Q: The target is an N-acetyltransferase from Clostridium: MIIRNSMKEDRIKISEVFAETFFEEWKSLSSDVNKISRGLRRGLTLDNYLVAIINNEIVGFLAYVTGDNRAFYANLKDFQKEFGYFRGYMGAIAIKNDLEKSKNLNDKTIYIDIIGVKKEFFRRGIASSLIEFCTKNNDYSNFTISVTNINIAAINCYKKFGFKEYKREKVRYAKMRGYSEFIFMKYHK

The starting nanobody, numbered sequentially, is: EVQLQASGGGFVQPGGSLRLSCAASGYTDDLLAVGWFRQAPGKEREFVSAIVVDGGGPTYYADSVKGRFTISRDNSKNTVYLQMNSLRAEDTATYYCAPLPWFNLSAELIPPEYWGQGTQVTVSS

The predicted pose of the binder on its target:
């Protein structure tokens, strides 16, 4: 397994992994994973992406952020092209209110924004290896992540790595979302 | 949570007009869109119109109401309006408004507690 910084040529493959691994979050925009991938593609802030490679295939990624940046910014034209005028606009605005909102991180903190691993490659330590590379190959001392209260596998993975919970926030529309809390965790190296 | 309350229903003759209001209260910061729905006696609840509430966002209409109904909102984002013109007998229904968050764009997936009280519109000679 190889872990490295993303390259410009990885954009299409990262967008495909992102669309596939987060399909449940994106399916309200389209049932076609290929449309989701094309809609996301130009919005990826690739400079802050790590990729995990097995047999010359990108099987996972980690996107991190610093300062006021985010790992993903919706492209309105692409969203409307792939998802339609109304639905594409709704999706782009929702992303601005959620995924594009600044975390206001200090100079010593990385927020791990997105981790995606292809389902076929679960339980091979890929997420842990991506996190380890992120923590060891940066000048930052503090790392934070958030996870839903129902994602027990991810919570356990982060705890095993050394992350500790420091706050929870109640989620609005809990019954529609299917979970009730975001759990925020931190790691100091 | 956001709370939506529909009002403004009444009796009107065919060809007449009526304006419904959907007032938002509670926590509205992440209210993305509002949908109008209606349910006629003996029928399923059906989509009528939707608006993205960000102050320049698009609108959407069911084919049965295009050109007759106009959805809009006030500048404060607290109230969404449905202007209903050229009303017909088949527009008779209880009208409801509900939130449409980005992760749920389908009316059948809206839990009952998110439906506001309905308002009756009756179009009759």
């Amino acid at each position: 397994m190889i872990i490295r910084n993303s390259m410009k040529e990885d954009r299409i493959k990262i967008s495909e992994v992102f669309a596939e691994t987060f399909f449940e979050e994106w399916k309200s925009l389209s049932s076609d994973v290929n449309k989701i991938s094309r809609g996301l593609r130009r919005g990826l802030t690739l400079d802050n992406y790590l990729v995990a490679i097995i047999n010359n295939e990108i099987v996972g990624f980690l996107a991190y952020v610093t300062g006021d940046n985010r790992a993903f910014y919706a492209n309105l034209k692409d969203f409307q092209k792939e998802f339609g005028y109304f639905r594409g606009y709704m999706g782009a605005i929702a992303i601005k209110n959620d995924l594009e909102k600044s975390k206001n991180l200090n100079d010593k903190t990385i927020y791990i924004d997105i981790i995606g691993v292809k389902k076929e490659f679960f339980r091979r330590g890929i997420a842990s290896s991506l996190i380890e590379f992120c923590t060891k190959n940066n000048d930052y001392s503090n790392f934070t992540i958030s996870v839903t209260n129902i994602n027990i596998a991810a919570i356990n993975c982060y705890k095993k790595f050394g992350f500790k919970e420091y706050k929870r926030e109640k989620v609005r529309y809990a019954k529609m979302r299917g979970y009730s809390e975001f759990i925020f965790m931190k790691y100091h190296k | 949570e956001v709370q939506l309350q529909a009002s403004g229903g009444g009796f009107v003759q065919p060809g007449g007009s009526l304006r419904l209001s959907c007032a938002a209260s509670g926590y509205t910061d992440d209210l993305l869109a509002v949908g109008w729905f209606r349910q006629a006696p003996g029928k399923e609840r059906e989509f009528v119109s939707a608006i993205v509430v960000d102050g320049g966002g698009p609108t959407y209409y069911a084919d049965s109401v295009k050109g007759r109904f106009t959805i809009s909102r006030d500048n404060s984002k607290n109230t969404v309006y449905l202007q209903m013109n050229s009303l017909r007998a088949e527009d008779t229904a209880t009208y409801y408004c509900a939130p449409l968050p980005w992760f749920n764009l389908s009316a059948e997936l809206i839990p009952p507690e998110y439906w506001g009280q309905g308002t009756q519109v009756t179009v009759s000679s």

A: All structures and changes in binding here are computed, not measured.

Q: What do A33S and P58A do?

A: Computed binding goes down sharply. In the starting binder, Ala33 in CDR1 touches the target's Met90, while Pro58 in CDR2 rests against Tyr85, Phe86 and Tyr89. Adding a hydroxyl and removing a ring may both weaken this hydrophobic fit, but the variant has no reliable predicted placement to confirm it.

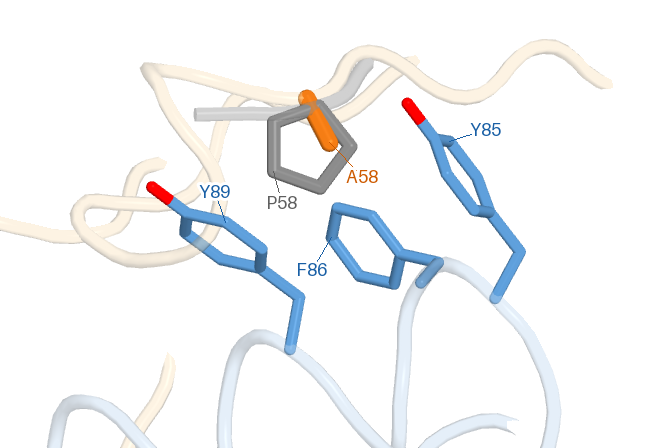
P58A, laid onto the earlier pose near Tyr85, Phe86 and Tyr89, with the old side chain gray, the new one orange and target residues blue. In every panel, a dashed line is a polar contact in that particular model; the description keeps to bonds found in a majority of the models.

Q: How about P99L and F103N in CDR3?

A: Predicted affinity decreases. Leu99 keeps the proline's contact with the target's Tyr173. Phe103 only grazed the target's Ser28, whereas Asn103 lies against it and makes a backbone hydrogen bond. These contacts do not explain the decline.

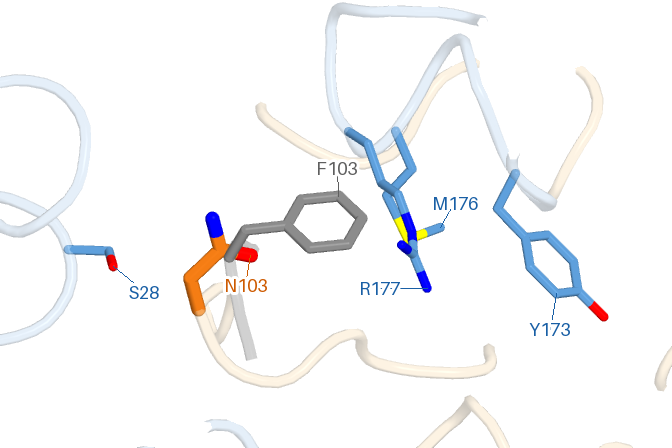
F103N with target residues Ser28, Tyr173, Met176 and Arg177.

Q: And A50R with P101I?

A: The pair is expected to hurt badly. The binder's Ala50 sits against the target's Phe86, and Pro101 against Tyr173 and Met176. A long, charged arginine may not fit where a methyl group did, though no trustworthy pose emerges and either mutation could be responsible.

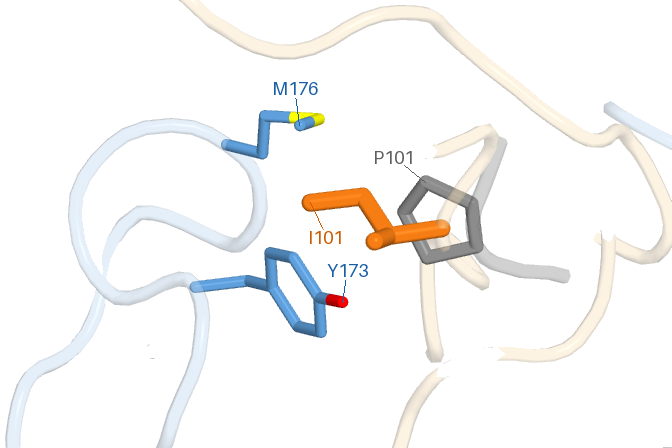
P101I, laid onto the earlier pose beside the target's Tyr173 and Met176.

Q: What comes of L32G and A33K in CDR1?

A: A large decrease in predicted affinity. Leu32 covers Met90, Ile93 and Ala94 on a target helix, and Ala33 also meets Met90. Glycine removes that cover and lysine brings charge to a greasy surface. Both are plausible costs, but the variant's placement is too uncertain to tell.

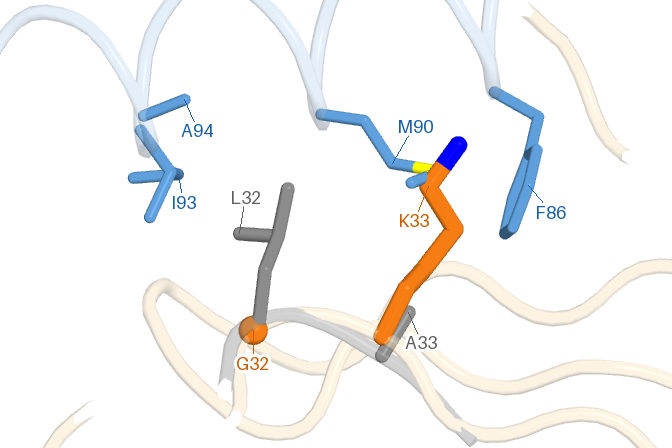
L32G and A33K, laid onto the earlier pose near the target's Phe86, Met90, Ile93 and Ala94.

Q: What about G56S and P58L in CDR2?

A: Computed binding goes up, making this the running best. Ser56 settles against the target's Tyr89, which glycine only brushed. Leu58 meets Tyr85, Phe86 and Tyr89 as proline did, and its flexible hydrocarbon side chain may fit those rings better. The binder's Leu105 also gains a backbone hydrogen bond to the target's Arg87, although Val52 and Asp54 stop packing against Tyr89.

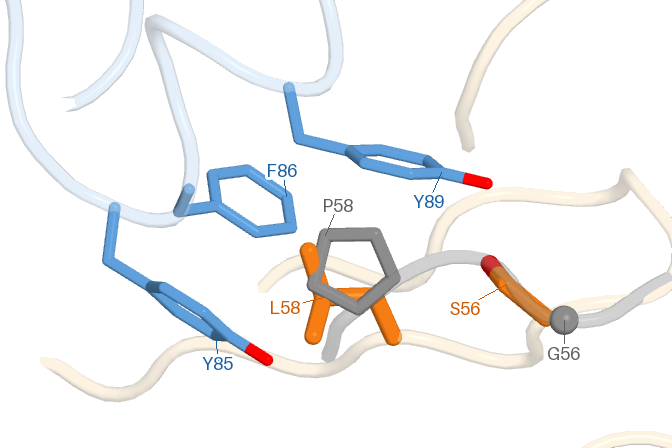
P58L and G56S beside the target's Tyr85, Phe86 and Tyr89.

Q: What happens with F103P and L109S in CDR3?

A: They are expected to help, and both are carried forward. In the running best, Phe103 lies against the target's Tyr173, Met176 and Arg177. Pro103 instead nestles among Leu29, Arg87, Met90 and Gly91, with a backbone hydrogen bond to Arg87. Its compact ring may hold the loop in a shape suited to that site. Position 109 is marginal to the interface with either side chain, though its contribution cannot be separated.

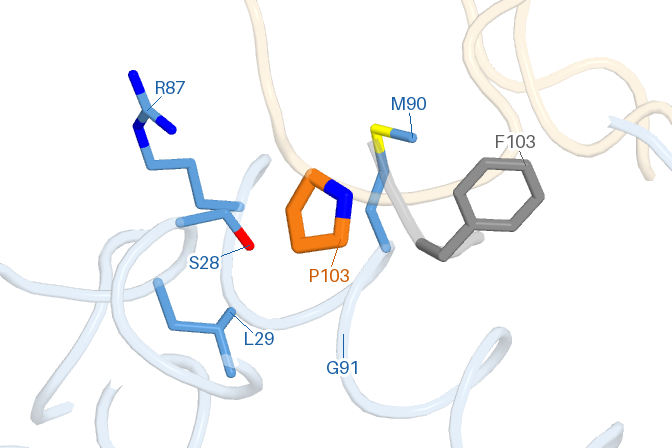
F103P, with the old binder laid onto the new pose, near the target's Ser28, Leu29, Arg87, Met90 and Gly91.

Q: How do V52A and D54T fare?

A: Predicted affinity decreases. Val52 in CDR2 spans the target's Phe86 and Tyr89, while the shorter alanine reaches only Tyr89. Thr54 loses the aspartate's hydrogen bond to Tyr89 and hardly meets the target. The binder's Ser56 also slips off Tyr89, so a looser hold on that ring is a likely cause.

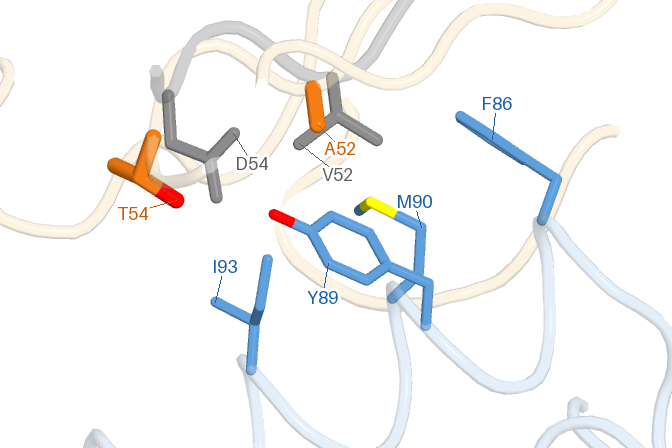
V52A and D54T near the target's Phe86, Tyr89, Met90 and Ile93.

Q: What is the effect of P101V and W102G in CDR3?

A: Predicted affinity increases, and the variant becomes the running best. Val101 keeps the contacts with the target's Tyr173 and Met176. Gly102 gives up the tryptophan's contacts with Met176 and Arg177, merely skimming Met90. Meanwhile the binder's Ser56 gains a hydrogen bond to Tyr89, Val2 gains a backbone one to Tyr173, and Pro103 reaches Ser28. Shedding bulk may let the whole binder seat better.

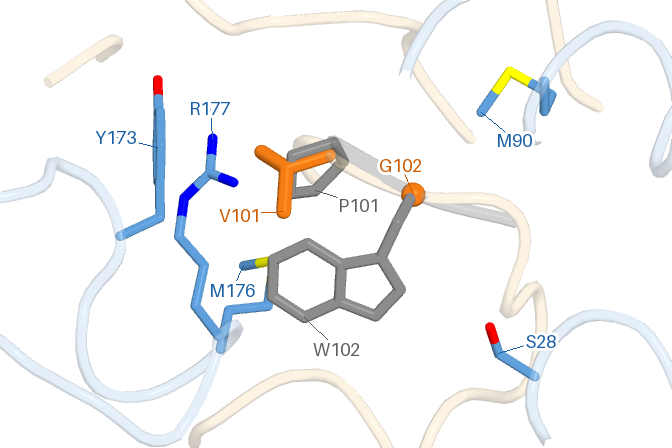
P101V and W102G with the target's Ser28, Met90, Tyr173, Met176 and Arg177.

Q: And L58Q with P103R?

A: Computed binding goes down steeply. Gln58 hydrogen-bonds to the target's Tyr85 but leaves Phe86. Arg103 bonds to the backbone of the target's Glu25 and stays against Leu29, abandoning Ser28, Arg87, Met90 and Gly91. The new polar bonds apparently cannot repay the lost packing.

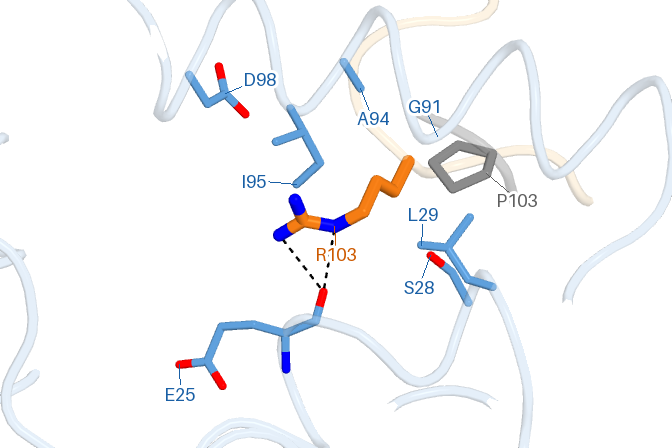
P103R amid target residues including Glu25, Ser28, Leu29 and Gly91.

Q: What do A50V and L58F bring?

A: They are expected to hurt. Both larger CDR2 side chains keep their target partners: Phe86 for Val50, and Tyr85, Phe86 and Tyr89 for Phe58. The binder's Pro103 loses touch with the target's Gly91. Extra bulk may shift the fit, but the contacts explain little.

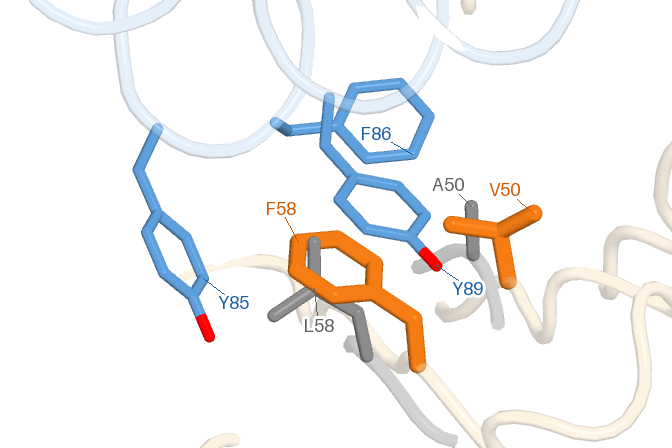
L58F and A50V beside the target's Tyr85, Phe86 and Tyr89.

Q: How about D30S with D54T?

A: Computed binding goes down. Asp30 in CDR1 forms a salt bridge with Arg172 in a target loop. Neutral serine cannot replace that, though it still touches Tyr173, and the binder's Tyr27 loses its hydrogen bond to Arg172 too. Thr54 again gives up the bond to the target's Tyr89, so losses at either site could matter.

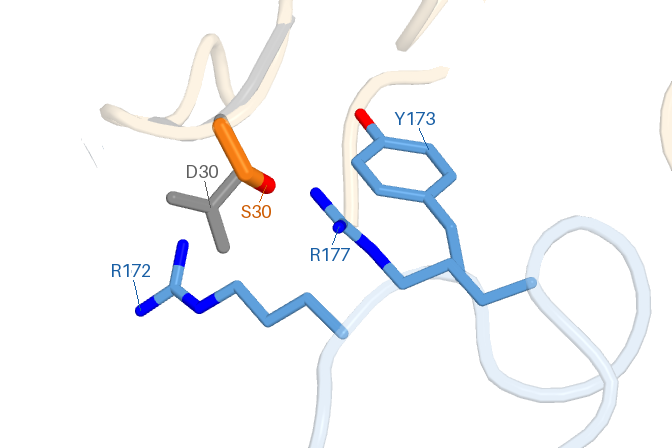
D30S near the target's Arg172, Tyr173 and Arg177.

Q: Where do D54Q and Y114R lead?

A: To a decrease in predicted affinity. The longer Gln54 hydrogen-bonds to the target's Asn97 and leaves Tyr89. In CDR3, Tyr114 lies against the target's Tyr173 and Met176, but arginine keeps only Tyr173. Its positive charge may also sit poorly near the target's Arg172 and Lys175.

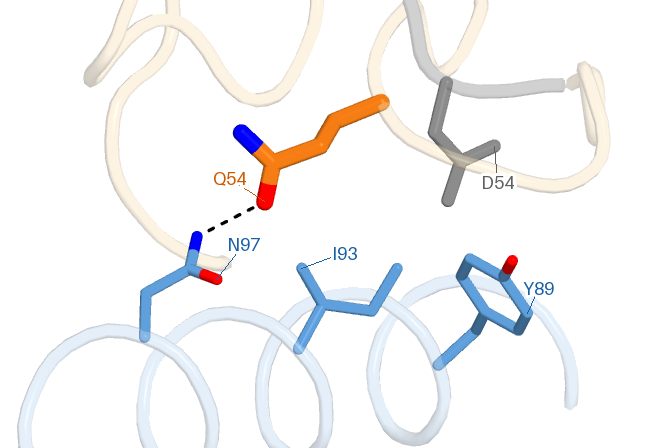
D54Q with the target's Tyr89, Ile93 and Asn97.

Q: What about Y27F and V52F?

A: These are expected to hurt considerably. Without the tyrosine hydroxyl, Phe27 in CDR1 cannot make the hydrogen bond to the target's Arg172, and it keeps no lasting contact. Phe52 adds the target's Met90 to valine's partners, but the binder's Ala33 loses Met90 and Pro103 loses Gly91. The large ring may be crowding out its neighbors.

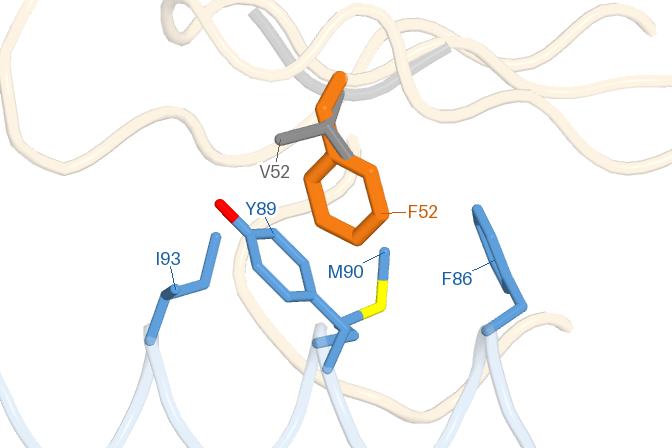
V52F near the target's Phe86, Tyr89, Met90 and Ile93.

Q: And L32I with S56T?

A: Computed binding is essentially unchanged, and the running best stays. Ile32 covers the target's Met90, Ile93 and Ala94 just as leucine does. Thr56 loses serine's hydrogen bond to Tyr89, while the binder's Asp30 gains a salt bridge with the target's Arg177, which may offset that.

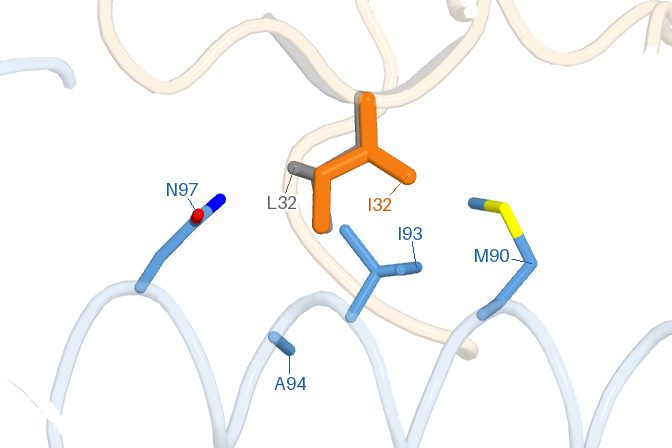
L32I beside the target's Met90, Ile93, Ala94 and Asn97.

Q: What do P103L and L105I do in CDR3?

A: Predicted affinity decreases greatly. Leu103 still meets the target's Ser28, Leu29 and Gly91, but not Arg87 or Met90. Ile105 trades leucine's contact with Phe86 for Arg87. Both replacements are hydrophobic, suggesting that shape, or proline's restraint on the backbone, matters here.

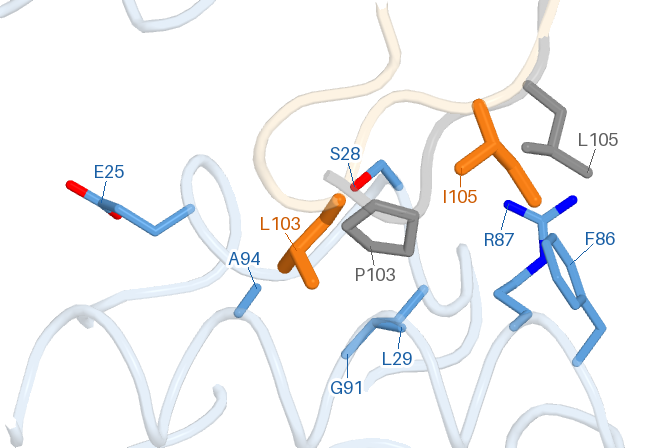
P103L and L105I among target residues including Ser28, Leu29, Phe86, Arg87 and Gly91.

Q: Which design comes out on top?

A: The one carrying G56S, P58L, P101V, W102G, F103P and L109S. Its predicted affinity is far above the start's, and its interface is modelled with confidence: EVQLQASGGGFVQPGGSLRLSCAASGYTDDLLAVGWFRQAPGKEREFVSAIVVDGSGLTYYADSVKGRFTISRDNSKNTVYLQMNSLRAEDTATYYCAPLVGPNLSAESIPPEYWGQGTQVTVSS

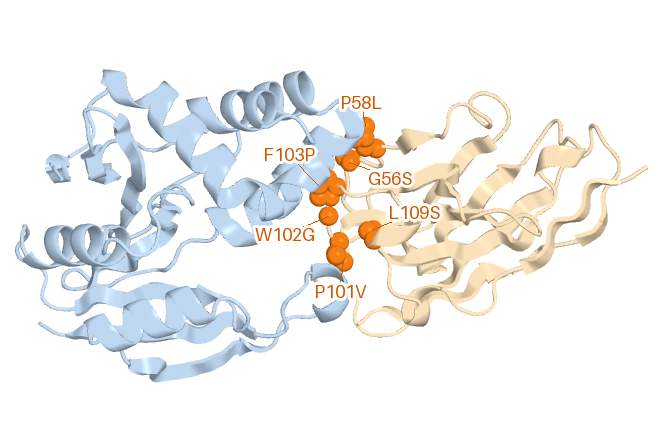
The final complex, with the target pale blue, the binder pale orange and side chains that differ from the start as orange spheres.

Q: What does this target want from a binder?

A: The predictions favor closely fitting nonpolar side chains along the target helix from Tyr85 to Ala94. On the binder, that means leucine or isoleucine at 32, alanine at 33 and 50, valine at 52, and leucine at 58 and 105, with Tyr60 also meeting the target's Phe86. In CDR3 they favor Val101, Gly102 and Pro103, the proline tucked between that helix and the target's Ser28 and Leu29.

A second patch, the target's Tyr173 and Met176, takes nonpolar contact from the binder's Val101 and Tyr114, helped by Val2, Pro99 and Pro111. Polar groups complete the modelled interface: the binder's Tyr27 and Asp30 pair with Arg172, Glu113 with Lys175, and Asp54 and, less critically, Ser56 with Tyr89.

The predictions argue against putting charged or polar groups into the nonpolar contacts, enlarging or shrinking the side chains around the target's Phe86, and replacing the binder's Asp54 or Pro103. Because the mutations come in pairs, each single-position preference remains an inference.